Designing a minibinder against a TerD family protein

How does a small protein grip a surface made mostly of polar loops? This site, on a TerD family protein from Micrococcales, is rich in aspartates, asparagines and glutamines, groups that water already satisfies well. Among them lie an exposed strand and a patch of aromatic and aliphatic side chains. A binder has to cover the greasy parts while replacing the hydrogen bonds to water that it breaks.

The target sequence: MSSLTLTKGNNLSLTKADPGLERALVGLGWDPRTTSGDPFDLDASALLLGADGKVRSQDDFIFYNQLAAKDNSVVHQGDNRTGQGDGDDEQILIDFSLLPADVDRVVIVVSIDQADVRHQNFGQVRDAYCRVVNQDTDAEVVRYDLSEDAAAETSMIFAEVYRNRGEWKFRAIGQGYASGLYGIATDFGVVLD

The starting design, an 88-residue minibinder: MKIYEYEGLSFSMKGGKNYRAYLLVPPNPRYPYRKEPIVVPMYTKAKNPEEALEKLKRNAEKLLRKAGFPAEVEIVIGKNGEVWLVPR

This is the structural model for those sequences.
Amino acid sequence: MSSLTLTKGNNLSLTKADPGLERALVGLGWDPRTTSGDPFDLDASALLLGADGKVRSQDDFIFYNQLAAKDNSVVHQGDNRTGQGDGDDEQILIDFSLLPADVDRVVIVVSIDQADVRHQNFGQVRDAYCRVVNQDTDAEVVRYDLSEDAAAETSMIFAEVYRNRGEWKFRAIGQGYASGLYGIATDFGVVLD
Amino acid sequence: MKIYEYEGLSFSMKGGKNYRAYLLVPPNPRYPYRKEPIVVPMYTKAKNPEEALEKLKRNAEKLLRKAGFPAEVEIVIGKNGEVWLVPR
Repeated sequence: MSSLTLTKGNNLSLTKADPGLERALVGLGWDPRTTSGDPFDLDASALLLGADGKVRSQDDFIFYNQLAAKDNSVVHQGDNRTGQGDGDDEQILIDFSLLPADVDRVVIVVSIDQADVRHQNFGQVRDAYCRVVNQDTDAEVVRYDLSEDAAAETSMIFAEVYRNRGEWKFRAIGQGYASGLYGIATDFGVVLD
Repeated sequence: MKIYEYEGLSFSMKGGKNYRAYLLVPPNPRYPYRKEPIVVPMYTKAKNPEEALEKLKRNAEKLLRKAGFPAEVEIVIGKNGEVWLVPR
């Protein structure tokens, strides 16, 4: 394992680290084991944000009920593992060549499915990480290992991919949210009926 | 079947070829802001096309199940050789 590893709050230029990166495969992984009860089932989601820090439309919320952006710039891949205990548990593909100019960043959200019913939170989740892999070369460009205890939260903004001065950058965030996936989405301008 | 003419074949990838299929996802009543079906390009690595189809079908069925649809897909070959995964 020989990729660049970020700590919370730090950033990296994806463009400089991998100048040929066109399709960024954002992988999320975690240890699904519990001491009892149901295993952890984490869902990956993405929000495409414009300059005002909000979604441009309802099409900009990528989750299991809307698996792709309208232009296919951000697409859910689900669990694309080989069936072994290695590799990413959830994946979202970002195609930089398809991202519209008015999208400033893509926020990566992770949430625990049925957390309230199962009495689960991120304080119980082990070995969680987010990484970016070049879809075309399989090179891991950057990795962020979650080290924060978020004992009360059931959702988290893990990372973001954003434009900065003609480059694409990755920021490690790792911020938990008690409001859950839909609360995060609403804060970013998604309308939920 | 014209499966071997897939876009996304990569001769630079060790251990397999990069295969692509298109999952057709119906409009979701749980989030009814998109009126047309969503086309989801899906990728997998496999040693041959038969393995690739099995992996892509399995992953597509998992995605559909999580999205609240019946988790059964049919493989459909388009006129240009592209592979579609179509919910039943």

All structures and changes in binding here are computed by a prediction model, not measured. Edits are always to the binder, and each mutant is built on and compared with the template, the best design so far.

At the start, the binder's second strand runs along the target's V75 to N80. A binder loop carrying Y31 and Y33 reaches the patch around the target's F61 and F63, and a binder helix offers lysines to the target's D41, D43 and D79.

With T44→S/K62→V/L63→I, predicted affinity falls. The binder's K62 forms a salt bridge with the target's D79, whereas valine can only rest against that carboxylate. Isoleucine at 63 keeps most of leucine's contacts but loses the target's Y64, and position 44 hardly engages either way. The lost charge pair is a plausible cause, though the edits are not separated.

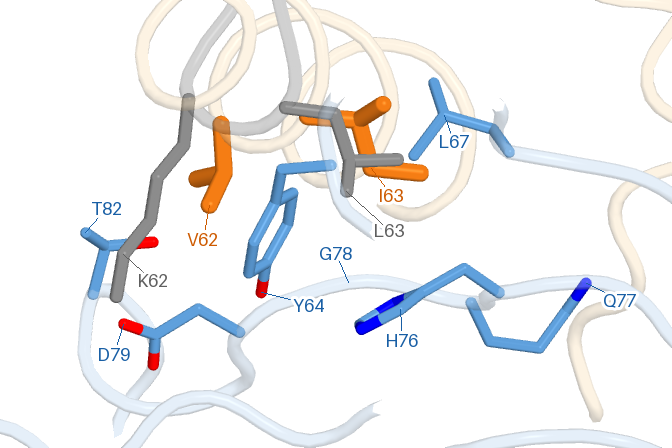
L63→I and K62→V near the target's Y64, L67 and D79, with old side chains in gray, new ones in orange and target residues in blue. In every panel, a dashed line is a polar contact in that particular model; a bond that most other predictions lack is treated as absent in the text.

V39→A/Y43→Q/K45→F is predicted to diminish binding sharply. Glutamine at 43 hydrogen bonds to the target's R23, but gives up tyrosine's contact with L93 and its backbone bond to Q77. Phenylalanine at 45 lies against the target's T82, abandoning the salt bridge to D138. A new backbone bond from alanine 39 to the target's N72 apparently cannot offset these losses along the strand.

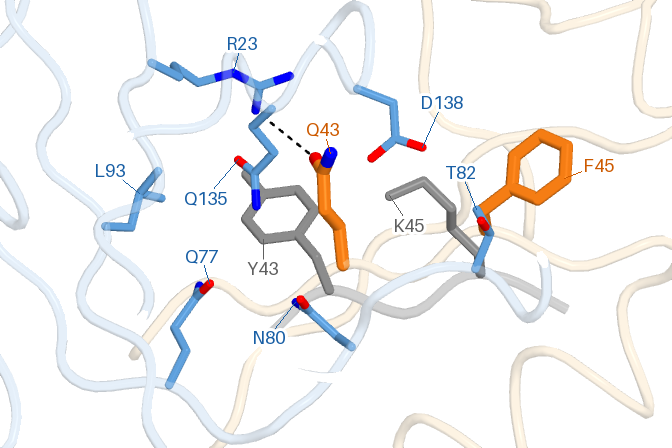
Y43→Q and K45→F with the target's R23, Q77, T82, L93 and D138.

Y33→M/P41→I leaves predicted affinity about level, and the template stays. Methionine keeps tyrosine's contact with the target's Q58 without its hydrogen bonds to V191 and D193. Isoleucine at 41 trades the target's V75 for N72, adding a backbone bond that proline, with no amide hydrogen, cannot donate. Either the effects cancel or neither matters much.

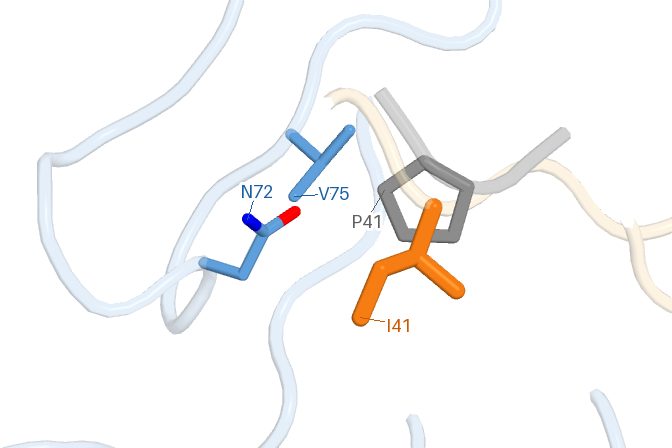
P41→I beside the target's N72 and V75.

For N18→L/Y31→W, predicted affinity rises, and this mutant becomes the template. Leucine settles against the target's Q135, which asparagine only grazes. Tryptophan covers the target's F61, F63, V190 and L192, as tyrosine does, and hydrogen bonds to Q66 instead of Q58. The binder's Y43 and T44 also gain bonds to the target's R23 and N80. The benefit could come from either edit, or from these shifts elsewhere.

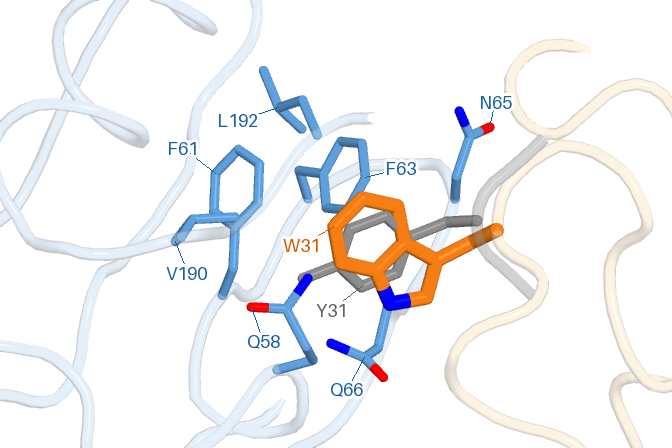
Y31→W among the target's Q58, F61, F63, Q66, V190 and L192.

G8→V/I38→Q/K45→R is predicted to boost binding, and all three edits are carried forward. Arginine retains lysine's salt bridge to the target's D138, and its broad guanidinium group also bonds to the backbone of Q135 and D136. The binder's S10 and S12 join in, bonding to the same target loop. Glutamine at 38 replaces isoleucine's nonpolar contacts with a hydrogen bond to the backbone of the target's A68, while position 8 has no consistent contact before or after. The network around arginine is an appealing explanation, but an unproven one.

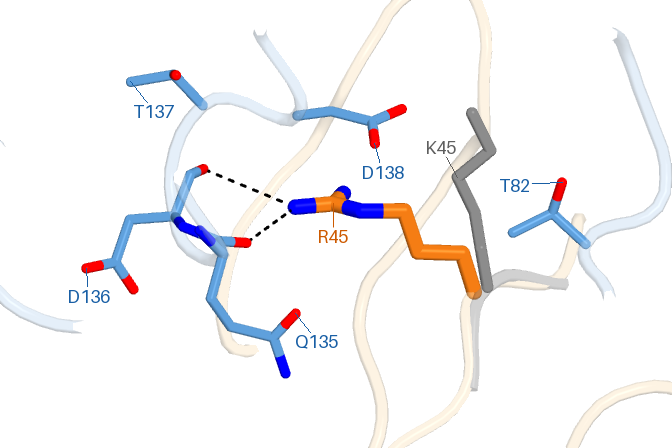
K45→R next to the target's Q135, D136 and D138.

Predicted affinity drops with Y33→I/P41→A/N59→Q. The binder's N59 fits against the target's G78 and D79 and bonds to the backbone of Q77 and D79. Glutamine, one carbon longer, keeps only the Q77 bond. Alanine at 41 loses proline's contacts with the target's N72 and V75, and isoleucine at 33 loses tyrosine's hydrogen bonds. Since methionine sheds those bonds too without a net cost, suspicion falls more on 41 and 59.

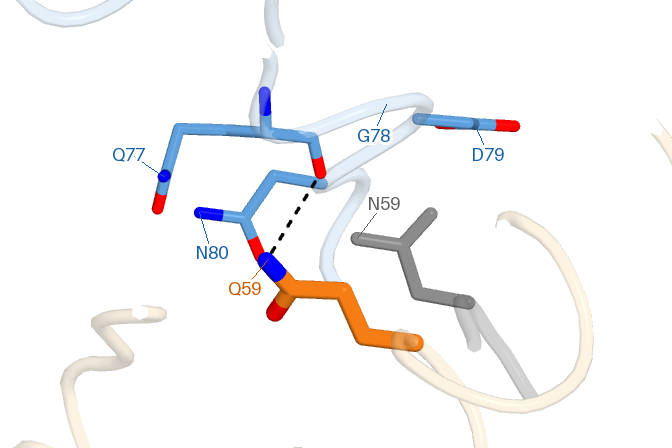
N59→Q alongside the target's Q77, G78 and D79.

V40→L/T44→Q makes no real difference to predicted binding and is not kept. Leucine extends valine's contact with the target's L67 to A68 and V75, and glutamine preserves threonine's hydrogen bond to N80. Meanwhile, the binder's P41 loses the target's V75, so some contact is merely redistributed.

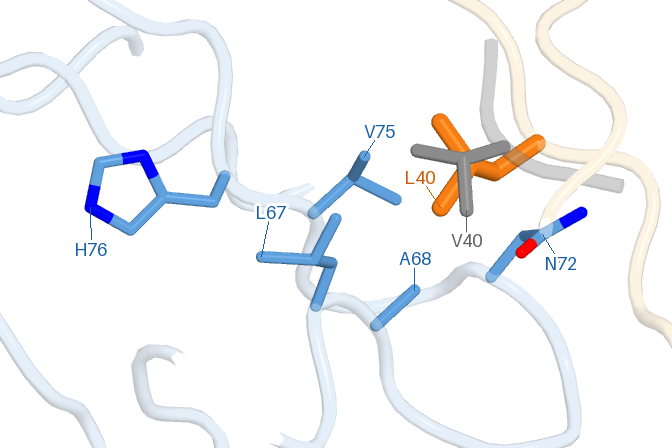
V40→L near the target's L67, A68 and V75.

V39→H/R45→Y/K55→T lowers predicted affinity. Tyrosine at 45 still touches the target's D138 and bonds to the backbone of Q135, but the salt bridge and the D136 bond disappear. Threonine at 55 loses lysine's contact with the target's T82, while histidine at 39 adds a backbone bond to N72. As with phenylalanine, a neutral ring at 45 seems a poor substitute for a positive charge.

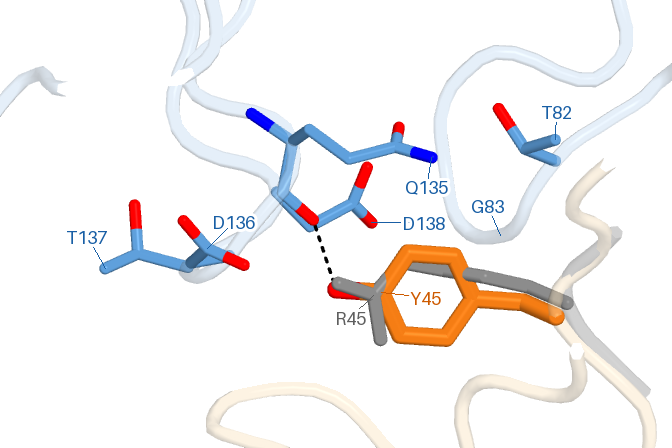
R45→Y with the target's Q135, D136 and D138.

W31→M/A67→S is predicted to weaken binding. Of tryptophan's partners on the target, methionine keeps F63 and Q66 but lets go of Q58, F61 and L192, and the hydrogen bond to Q66 is lost. Serine at 67 gains a bond to the backbone of the target's Y64, which alanine only brushes. A thin, flexible chain probably covers this patch less well than a flat ring.

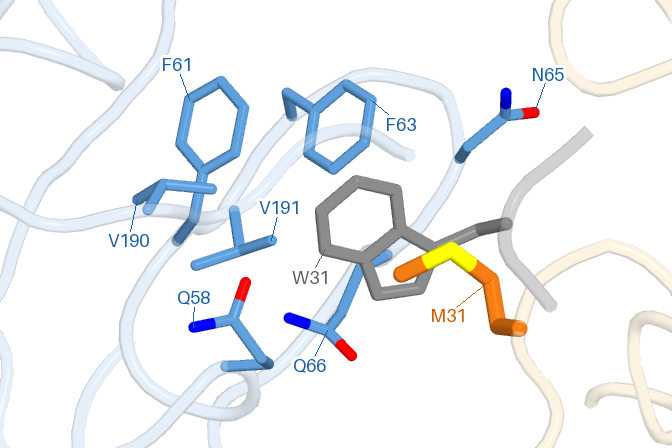
W31→M facing the target's Q58, F61, F63 and Q66.

After N28→S/Y33→W, predicted affinity holds roughly steady, so the template is unchanged. Serine maintains asparagine's hydrogen bond to the target's N65. Tryptophan leans on the target's Q58 and V191 in place of bonding to the backbone of V191 and D193. Again, tyrosine's hydrogen bonds at 33 look dispensable.

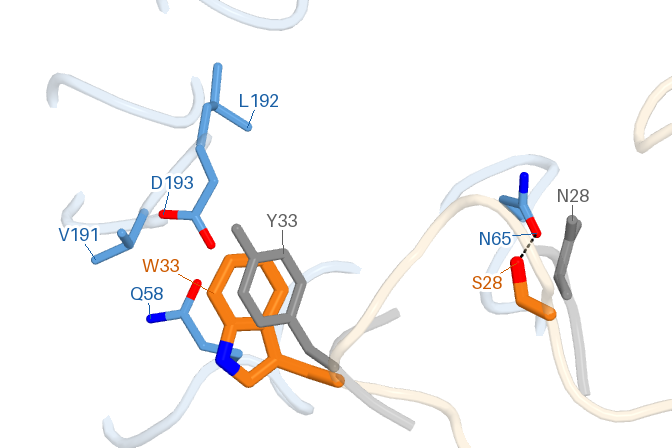
Y33→W and N28→S near the target's Q58, N65, V191 and D193.

With R34→Y/V40→N/P41→A, predicted affinity falls steeply. Tyrosine at 34 gains a hydrogen bond to the target's Q66, which arginine scarcely reaches. However, asparagine at 40 leaves the target's L67 for V75, and alanine at 41 loses proline's side-chain contacts with N72 and V75, despite adding a backbone bond to N72. Farther off, the binder's S12 releases the target's D138. Stripping hydrophobic bulk from neighboring strand positions may unsettle the whole fit.

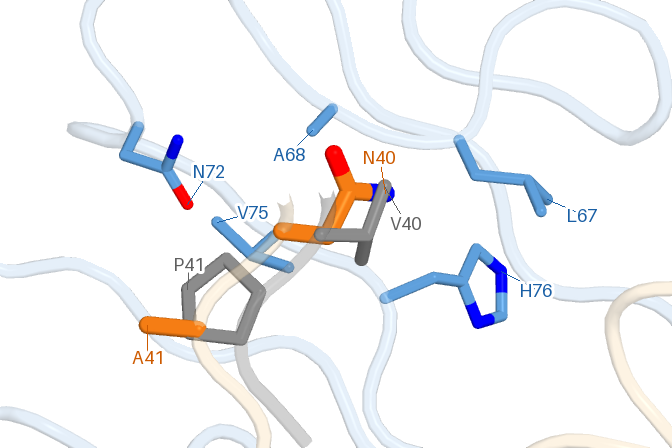
V40→N and P41→A beside the target's L67, N72 and V75.

Y33→K/K62→R/L63→D is predicted to reduce binding. Lysine at 33 retains the target's Q58 and the bond to V191, losing the one to D193. Arginine at 62 turns from the target's D79 to pair with D41 and E90, so conserving the charge does not conserve the partner. Aspartate at 63 bonds to the target's H76, but loses G78 and puts a carboxylate against L67, likely a costly replacement for leucine.

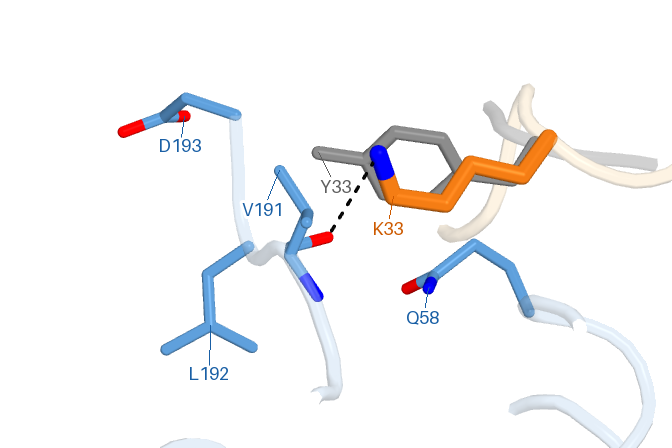
Y33→K with the target's Q58, V191, L192 and D193.

K14→N/K66→Y brings predicted affinity down. The binder's K66 forms salt bridges with the target's D41 and D43. Tyrosine touches more of the target, hydrogen bonding to D43, H76 and E90, but cannot balance the negative charge there. Position 14 goes from faint contact with the target's D138 to no lasting contact, and the binder's S12 loses D138 too. Charge pairing may matter more here than added surface.

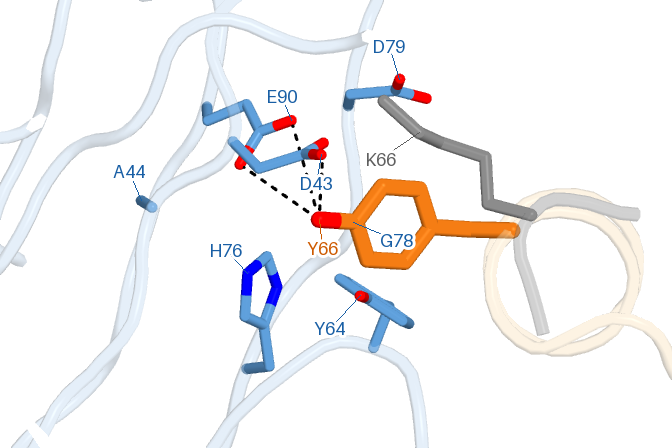
K66→Y among the target's D43, Y64, H76 and E90.

Predicted binding is essentially unchanged by W31→Y/R34→A, and the template stands. Tyrosine still covers the target's F61 and F63, losing L192 and exchanging the Q66 hydrogen bond for one to the backbone of Q58. Position 34 is marginal as either arginine or alanine. Both rings seem to serve at 31, which cautions against crediting the earlier gain to tryptophan alone.

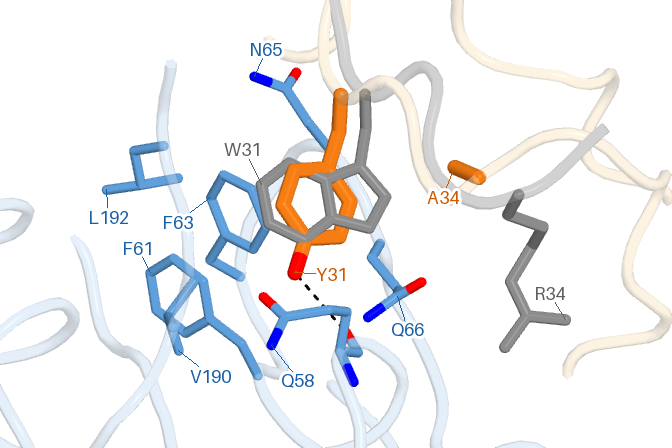
W31→Y and R34→A near the target's Q58, F61, F63 and Q66.

W31→N/R45→Q is predicted to diminish binding. Asparagine leaves the aromatic patch for the target's N65, although the binder's Y33 moves in to touch F63 and V190. Glutamine at 45 hydrogen bonds to the target's D138, but loses the salt bridge and the backbone bonds to Q135 and D136. Both losses echo earlier mutants, and either could account for the drop.

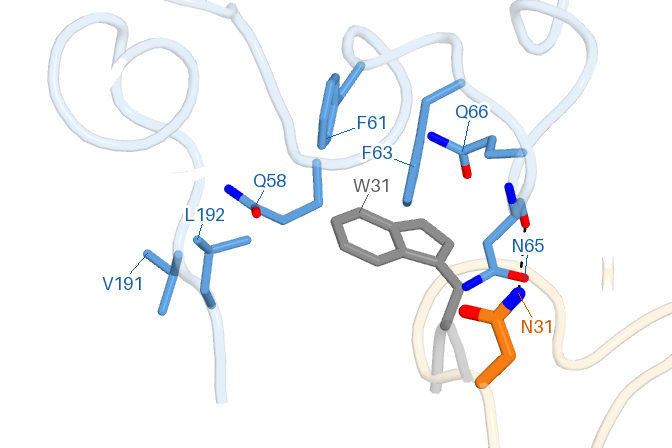
W31→N with the target's F61, F63, N65 and L192.

The best design overall carries G8→V/N18→L/Y31→W/I38→Q/K45→R. It has a confidently modelled interface and higher predicted affinity than the starting design.

Its sequence: MKIYEYEVLSFSMKGGKLYRAYLLVPPNPRWPYRKEPQVVPMYTRAKNPEEALEKLKRNAEKLLRKAGFPAEVEIVIGKNGEVWLVPR

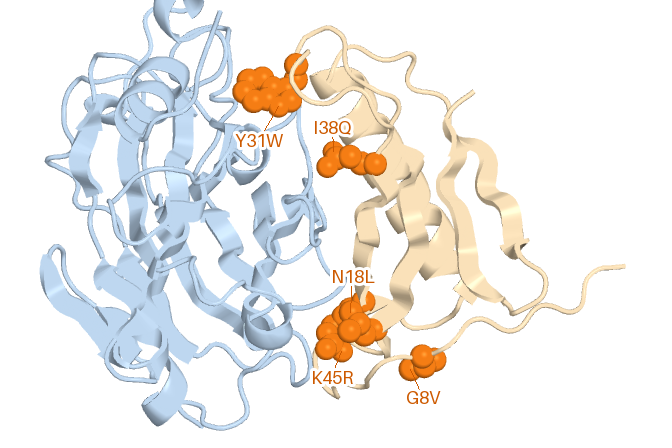
The final complex, with the target in pale blue, the binder in pale orange and side chains that differ from the start as orange spheres.

Because every mutant combines edits, the lessons for single positions are inferences. The predictions favor an aromatic ring at binder position 31, tryptophan or tyrosine, over the target's F61 and F63. They also favor positive charges matched to the target's aspartates: arginine at 45 for D138 and the nearby backbone, lysine at 62 for D79, and lysine at 66 for D41 and D43.

Between these, the binder's strand fares best with valine or leucine at 40, proline or isoleucine at 41, and tyrosine at 43, preserving backbone bonds to the target's Q77 and N80. On the binder's helix, the compact N59 and hydrophobic L63 suit the target's Q77 to D79 stretch and L67. Binder positions 28, 33, 34 and 44 accept some substitutions with little predicted change. The things to avoid are removing the ring at 31, neutralizing the salt bridges, shrinking 41 to alanine and making 40 or 63 polar, even when the new side chain finds a hydrogen bond of its own.